# Shaping a minibinder against a RelE/ParE family toxin

A phenylalanine in a loop lay at the centre of this site on the target, a bacterial RelE/ParE family toxin from a type II toxin-antitoxin system. The starting design, an 86-residue minibinder, surrounded it with side chains from helices 1 and 4.

Target sequence: MSEYYIVFSPRARQRLAEVADYLYQQNLSQRFVLDYLQRFEDWLNTLLLQFPESGTPMPEFGDNIRRVVYQQYSFLYRLKGNSIEILTVYRENQP

Starting binder: MLKKFILLGKPLLNILKKRGVDKKKTRELQKELDKIIENRSEGAVKEAVVVIRKMFKVLKKSPKIPKSLKKTIEKKEKEFEKEVKQ

In silico complex, binder last:
Amino acid sequence: MSEYYIVFSPRARQRLAEVADYLYQQNLSQRFVLDYLQRFEDWLNTLLLQFPESGTPMPEFGDNIRRVVYQQYSFLYRLKGNSIEILTVYRENQP
Amino acid sequence: MLKKFILLGKPLLNILKKRGVDKKKTRELQKELDKIIENRSEGAVKEAVVVIRKMFKVLKKSPKIPKSLKKTIEKKEKEFEKEVKQ
Repeated sequence: MSEYYIVFSPRARQRLAEVADYLYQQNLSQRFVLDYLQRFEDWLNTLLLQFPESGTPMPEFGDNIRRVVYQQYSFLYRLKGNSIEILTVYRENQP
Repeated sequence: MLKKFILLGKPLLNILKKRGVDKKKTRELQKELDKIIENRSEGAVKEAVVVIRKMFKVLKKSPKIPKSLKKTIEKKEKEFEKEVKQ
């Protein structure tokens, strides 16, 4: 039985920490920031563990790379076998 | 049971929106699912089943869904119907 699993690359973890730092700079509480980031993880788990092929193929970044979007953030991930590796996180409007 | 159906319905709705399968039907399904999430009563299980069946029906008929994703959708539908019939 194939069971998919999600891992976050060091770069993706760094990008999420940068999102957290930005929110802290906006004087948002630690609880709010942790809940906000938890919603990213919850959404990725809910979508990708059930429908790993739902992301848009992004061949310009390589084979097996796909993109999903949640609340103005793009998540690039690699789908290889049962592994879903989140490669990076960025805002839709970033140059 | 209701929680499980909501956790299935949310990604199905995301796929409907992202692929632009049927924008009018997708908005209707969005409203129906949102109402179920908001009210979370015991009677909502029946309503959730109806909404999820509609989502599967729209997705299965659409040529906009890639083959590999459609295969996964069909597998999930079979698992869902098995749970409903228990």

All structures and outcomes here were computed, and none was checked by experiment.

The target's Phe51 was enclosed by the binder's Leu8, Pro11, Leu12 and Ile15 on helix 1, and Leu69, Thr72, Ile73 and Lys76 on helix 4. Each candidate was made from the best design so far and compared with it.

## Helix 4 and the pocket around the target's Phe51

The first candidate had valine in place of Lys76, which lay against the target's Gln50 and Phe51. The calculation strongly disfavored it, and no reliable binding pose emerged. Lysine has a long hydrocarbon stem, whose reach a short, branched valine probably could not match.

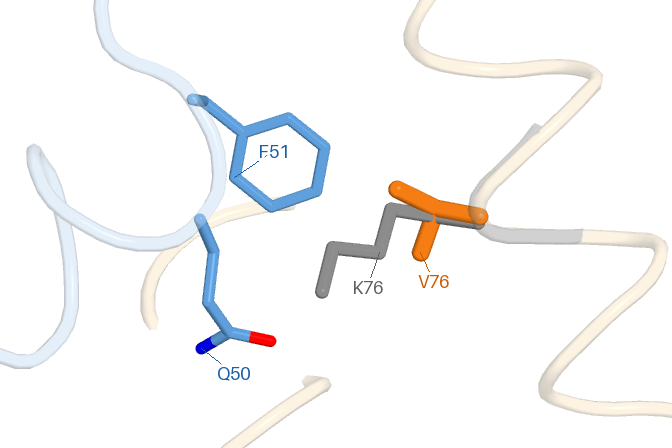
Valine (orange) in place of Lys76 (gray), overlaid on the earlier pose, with the target's Gln50 and Phe51 in blue. These views use one predicted model apiece and draw its polar contacts as dashes; the text goes by what most predictions agree on, which may be fewer bonds.

Next came tryptophan in place of Ile73, another neighbour of the target's Phe51. This was heavily disfavored, leaving the binder's placement uncertain. The double ring may have been too large for the pocket wall.

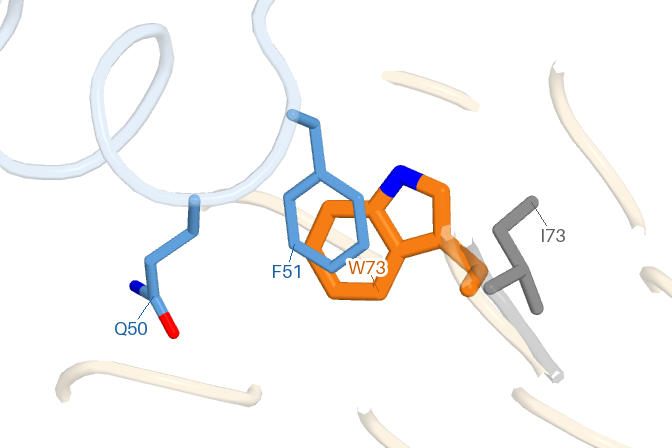
Tryptophan in place of Ile73, overlaid on the earlier pose beside the target's Gln50 and Phe51.

Methionine in place of Ile15 was paired with glutamine in place of Lys76. The isoleucine had touched the target's Phe51 and Ser54, and the lysine its Gln50 and Phe51. The pair was disfavored by a wide margin and gave no dependable complex. Both sides of the pocket had changed, so neither change could be blamed alone.

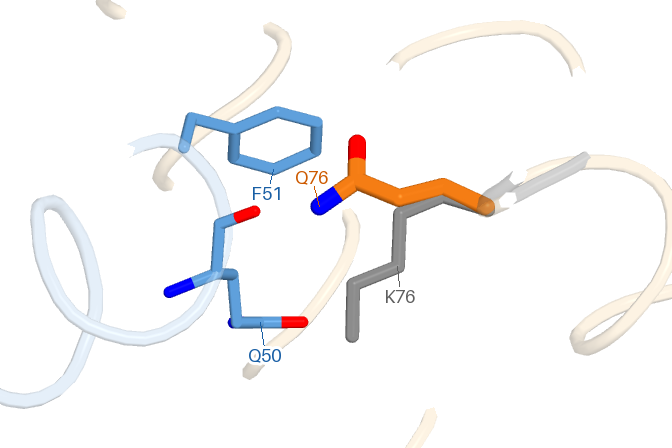
Glutamine in place of Lys76, overlaid on the earlier pose near the target's Gln50 and Phe51.

Another candidate put tyrosine in place of both Ser68 and Thr72. The serine only grazed the target's Glu53, while the threonine hydrogen-bonded to that glutamate and rested on Phe51. The calculation strongly disfavored the result and could not place it with confidence. Two large rings a helical turn apart may have crowded the target's loop.

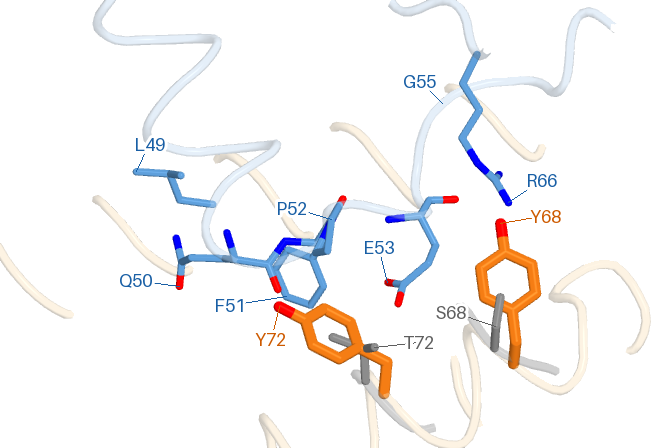
Tyrosines in place of Ser68 and Thr72, overlaid on the earlier pose by the target's Phe51, Pro52 and Glu53.

Isoleucine in place of Leu12, which touched the target's Phe51, came with asparagine in place of Thr72, the partner of its Phe51 and Glu53. This candidate was neither favored nor disfavored, and was not kept. Both new residues met the target's Phe51, and Asn72 also touched its Pro52 and hydrogen-bonded to its Glu53 backbone. Similar size and polarity probably let them do much the same jobs.

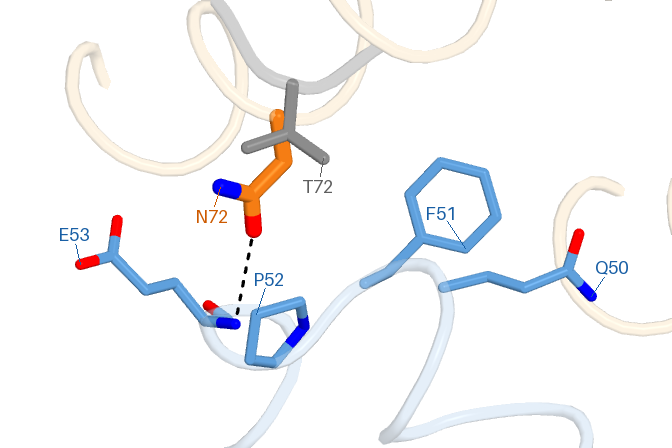
Asparagine in place of Thr72, with the target's Phe51, Pro52 and Glu53.

## Around the target's Ser54, and a binder loop

On helix 1, isoleucine in place of Leu7 accompanied tyrosine in place of Arg19. Leu7 had hydrogen-bonded through its backbone to the target's Gln50, and Arg19 had bonded to the target's Ser54 backbone. The calculation had no real preference, so the starting design stayed. Ile7 kept the bond, as a backbone contact can, whereas Tyr19 only brushed the target's Ser54 and Gly55. The arginine's bond therefore seemed dispensable in this setting.

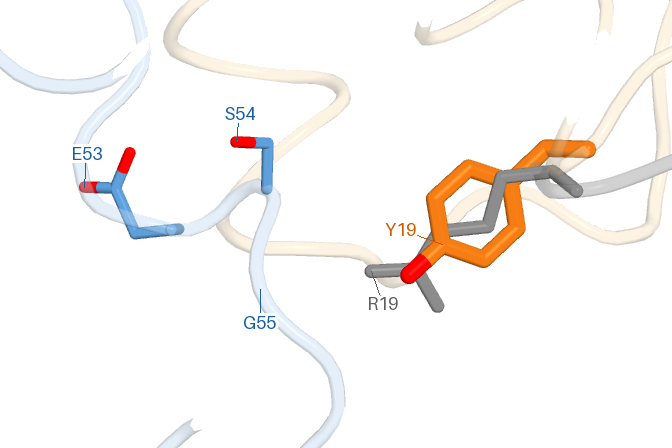
Tyrosine in place of Arg19, beside the target's Ser54 and Gly55.

Arginine in place of Leu69 altered a helix 4 residue that nestled against the target's Phe51, Glu53 and Ser54. It was sharply disfavored, with no trustworthy pose. Although arginine can pair with glutamate, the leucine's compact, nonpolar fit probably mattered more.

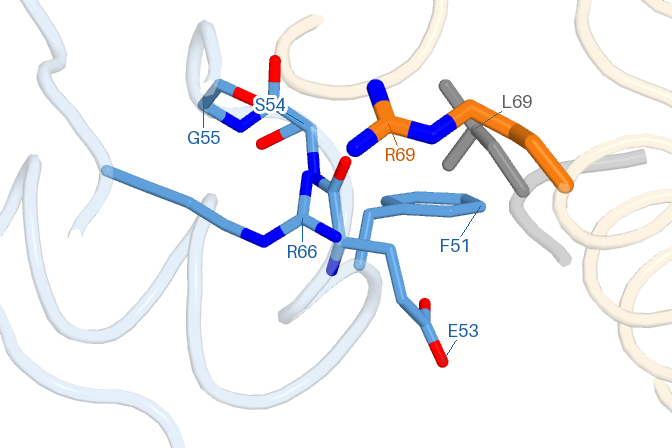
Arginine in place of Leu69, overlaid on the earlier pose near the target's Phe51, Glu53 and Ser54.

Lysine in place of Pro63 changed a binder loop residue with no lasting target contact. It came out about level and was not carried forward. The lysine found no steady partner either, which probably explained the indifference.

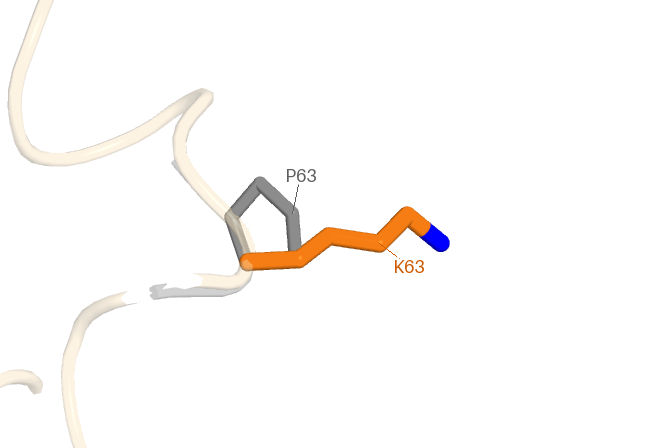
Lysine in place of Pro63, with no target residue near enough to be drawn.

## The two walls of the pocket

Glycine in place of Lys76 removed the side chain that lay along the target's Gln50 and Phe51. The calculation disfavored this heavily and settled on no clear pose. Besides losing that packing, glycine may have loosened helix 4.

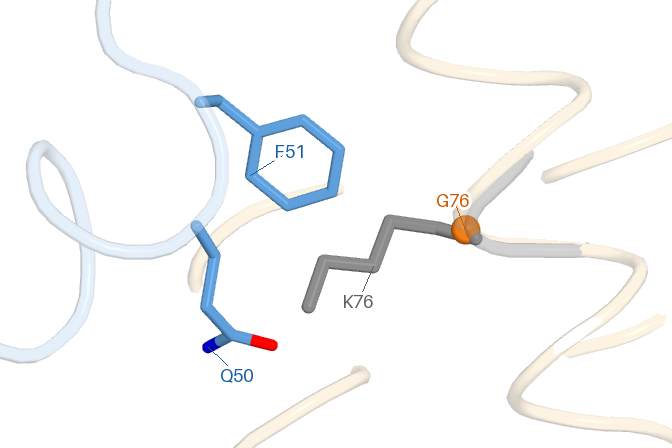
Glycine in place of Lys76, overlaid on the earlier pose by the target's Gln50 and Phe51.

Histidine in place of Lys76 offered those same target residues a ring. It too was strongly disfavored, without a reliable complex. Valine, glycine and histidine differ widely, but all lack lysine's reach and dependable positive charge, so either property could have mattered.

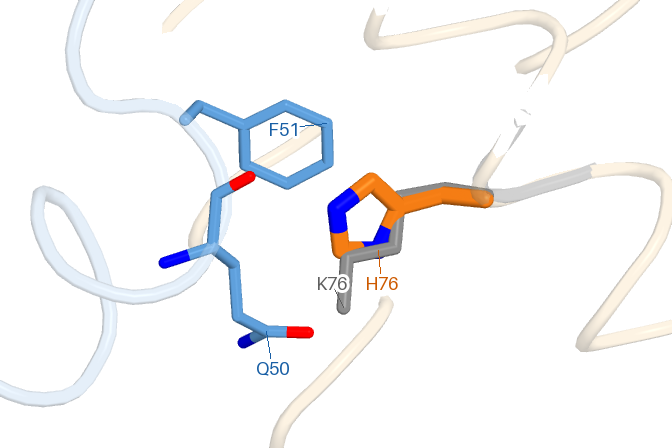
Histidine in place of Lys76, overlaid on the earlier pose with the target's Gln50 and Phe51.

Across the pocket, alanine went in place of Pro11, which sat against the target's Thr46, Leu47 and Phe51. The starting design was favored by a large margin, and the candidate's docking was uncertain. Alanine usually suits a helix better, but here proline's ring, or its effect on the local backbone, apparently suited the target.

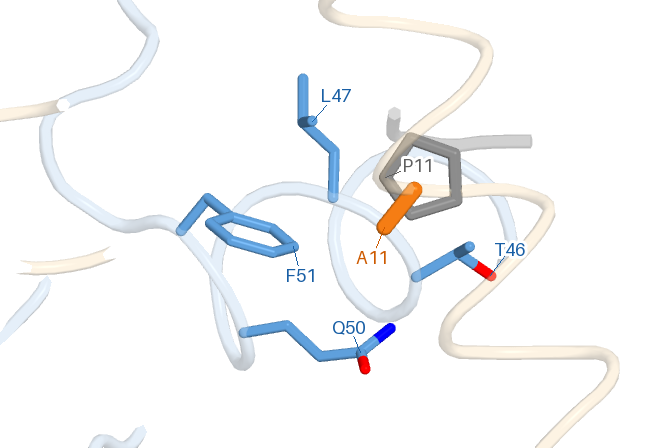
Alanine in place of Pro11, with the target's Thr46, Leu47 and Phe51.

Tyrosine in place of Ile15 enlarged a side chain touching the target's Phe51 and Ser54. The change was greatly disfavored and yielded no convincing pose. A long ring with a polar tip was probably a poor substitute for a compact hydrocarbon.

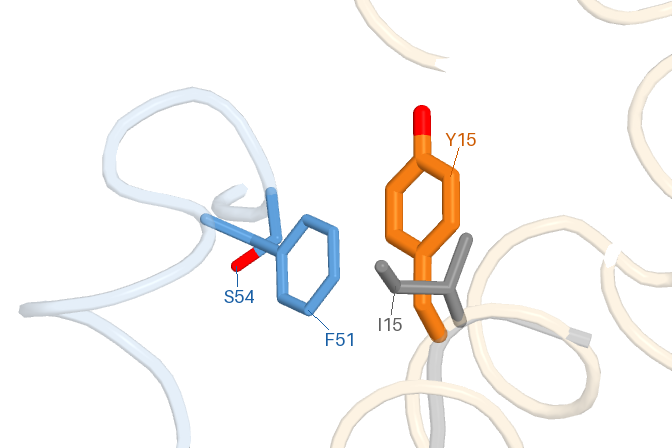
Tyrosine in place of Ile15, overlaid on the earlier pose beside the target's Phe51 and Ser54.

## The rim of the interface

One candidate combined tryptophan in place of Arg19 with arginine in place of Lys75. Arg19 had bonded to the target's Ser54 backbone, while Lys75, on helix 4, had no consistent contact. The calculation favored the pair, which became the best design so far. Trp19 preserved the hydrogen bond, for which its ring NH is a suitable donor, and Arg75 reached the target's Met1. A stiffer donor or the added contact might have helped, but neither change was tested alone.

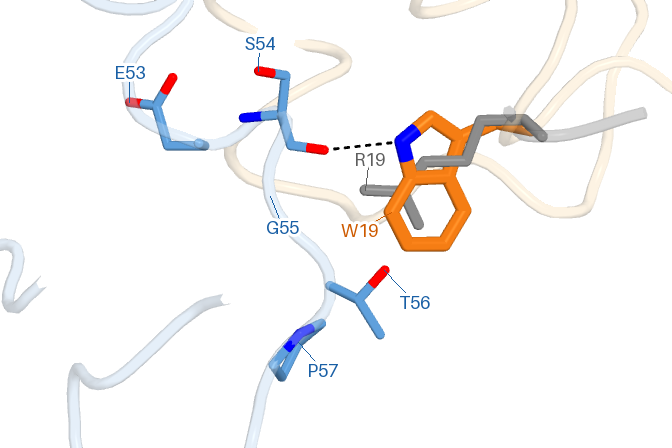
Tryptophan in place of Arg19, beside the target's loop from Glu53 to Pro57.

On that background came threonine in place of Leu8 and lysine in place of Ser68. The leucine had leaned on the target's Phe51, and the serine had just skimmed its Glu53 and Arg66. This combination was disfavored. Thr8 lost the target's Phe51 and only grazed its Gln50, while Lys68 made little contact with its Glu53. Lost nonpolar packing seemed the likelier cause, though the changes were not separated.

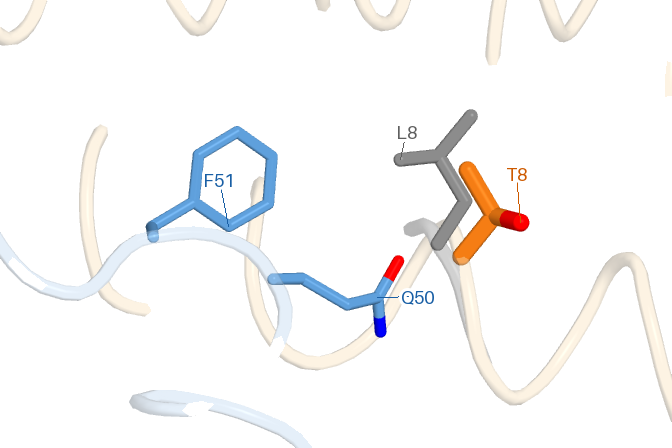
Threonine in place of Leu8, near the target's Gln50 and Phe51.

## Helix 1 along the target's Leu47 and Phe51

Tyrosine was then tried in place of Asn14, which touched the target's Leu47. It was favored by the calculation and joined Trp19 and Arg75 in the best design so far. Tyr14 lay against the target's Trp43, Leu47 and Val68 and hydrogen-bonded to the backbone of its Val69. Elsewhere, the binder's Leu7 gained contact with the target's Thr46, and the binder's Lys18 lost its bond to the target's Ser54 backbone. Tyrosine probably suited this spot because its ring covered a nonpolar patch while its hydroxyl reached a strand.

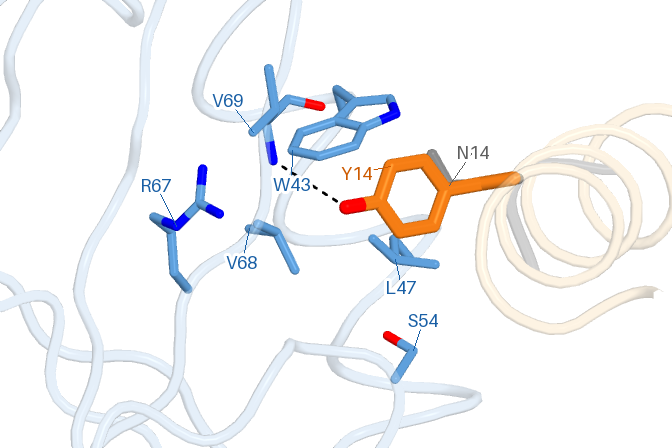
Tyrosine in place of Asn14, with the target's Trp43, Leu47, Val68 and Val69.

Tyrosine in place of Pro11 was combined with histidine in place of Lys76. The proline contacted the target's Thr46, Leu47 and Phe51, and the lysine touched its Gln50 and Phe51, by now also hydrogen-bonding to that glutamine. The candidate was strongly disfavored and could not be docked reliably. The histidine had already been costly alone, so this said little about the tyrosine.

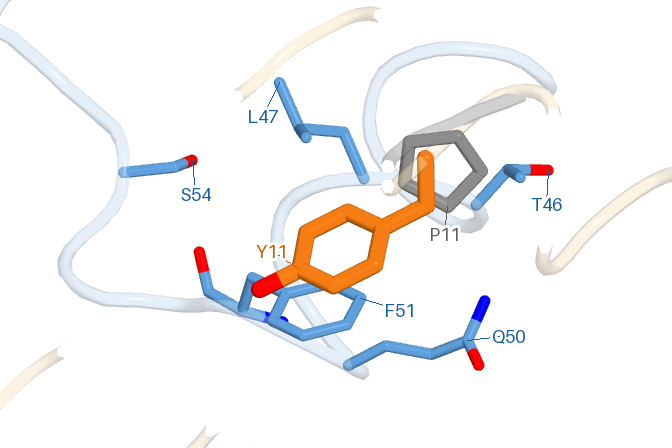
Tyrosine in place of Pro11, overlaid on the earlier pose near the target's Thr46, Leu47 and Phe51.

Histidine in place of Tyr14 came with tyrosine in place of Trp19. Tyr14 had covered the target's Trp43, Leu47 and Val68 and bonded to its Val69, and Trp19 had bonded to its Ser54. The calculation disfavored the pair. Of those target residues, His14 kept only Trp43 and Leu47, and Tyr19 scarcely reached Ser54. The binder's Lys18 regained its bond to the target's Ser54, while Leu7 lost the target's Thr46. Since tyrosine at position 19 had been tolerated in an earlier pair, histidine's shorter reach was a plausible cause, although losing tryptophan may also have counted.

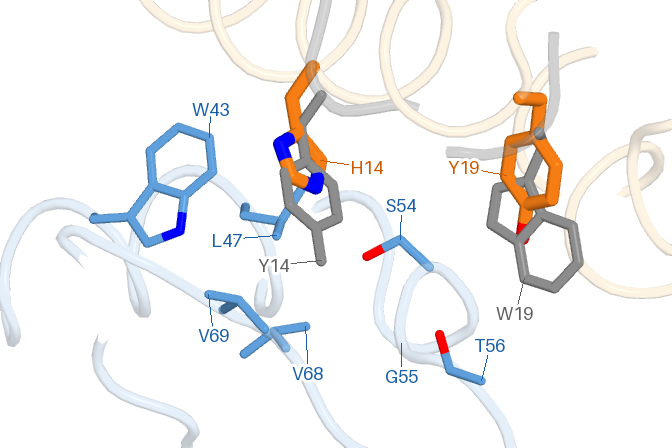
Histidine in place of Tyr14 and tyrosine in place of Trp19, with the target's Trp43, Leu47, Ser54, Val68 and Val69.

Tyrosine in place of Pro11 was also tried alone, at the contact with the target's Thr46, Leu47 and Phe51. It was heavily disfavored, with no credible pose. As both small alanine and large tyrosine fared badly, proline's particular shape appeared to matter more than size alone.

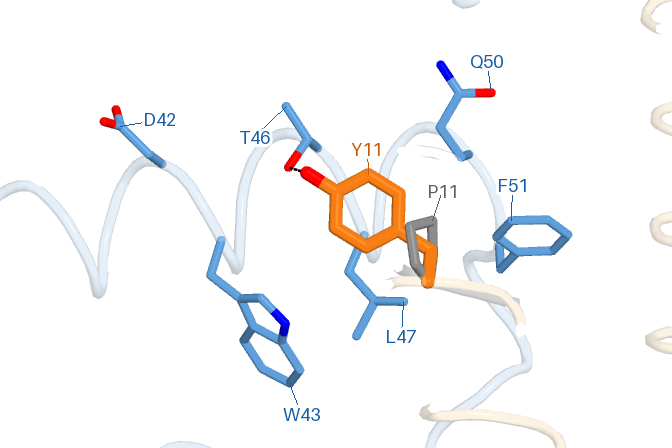
Tyrosine in place of Pro11, with the target's Trp43, Thr46, Leu47 and Phe51.

Tyrosine in place of Ile15, the neighbour of the target's Phe51 and Ser54, came up again, now beside the binder's Tyr14 and Trp19. Once more the calculation strongly disfavored it and left the pose unresolved. The changes nearby had apparently made no room for the ring.

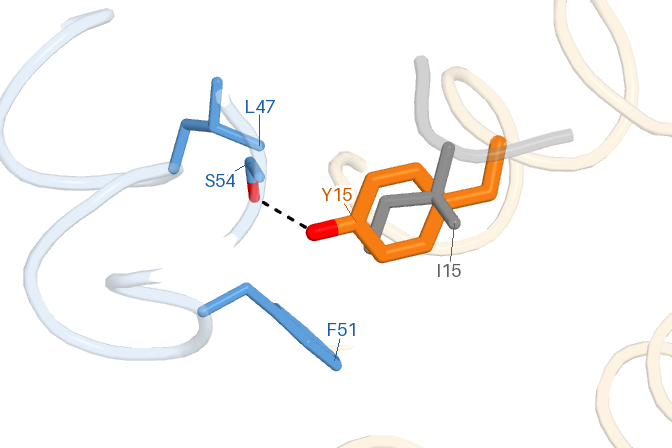
Tyrosine in place of Ile15, overlaid on the earlier pose by the target's Leu47, Phe51 and Ser54.

## The interface as a whole

The overall best design carried tyrosine in place of Asn14, tryptophan in place of Arg19 and arginine in place of Lys75. It was strongly favored over the start, and its interface was predicted with confidence.

Final binder: MLKKFILLGKPLLYILKKWGVDKKKTRELQKELDKIIENRSEGAVKEAVVVIRKMFKVLKKSPKIPKSLKKTIERKEKEFEKEVKQ

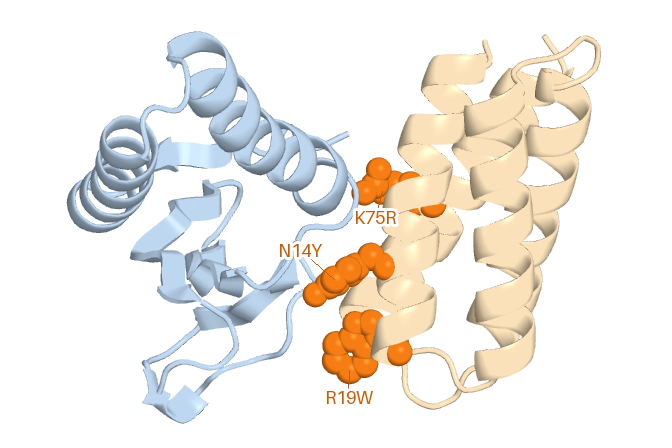
The final complex, with the target pale blue, the binder pale orange and the side chains that differ from the start as orange spheres.

The predictions favored a close-fitting, largely nonpolar pocket around the target's Phe51. On the binder, that meant proline at position 11, aliphatic side chains at 8, 12, 15, 69 and 73, a small polar residue at 72, and lysine at 76 alongside the target's Gln50. Conservative changes at 12 and 72 were tolerated together. The changes to avoid, by these predictions, were large rings in the pocket, arginine at 69, replacement of Pro11 or Lys76, and probably a small polar residue at 8.

The predicted gains lay around that pocket. The clearest was tyrosine at binder position 14, covering the target's Trp43, Leu47 and Val68 and bonding to its Val69 backbone. Tryptophan at 19 and arginine at 75 were favored as a pair, one bonding to the target's Ser54 backbone and the other reaching toward its Met1.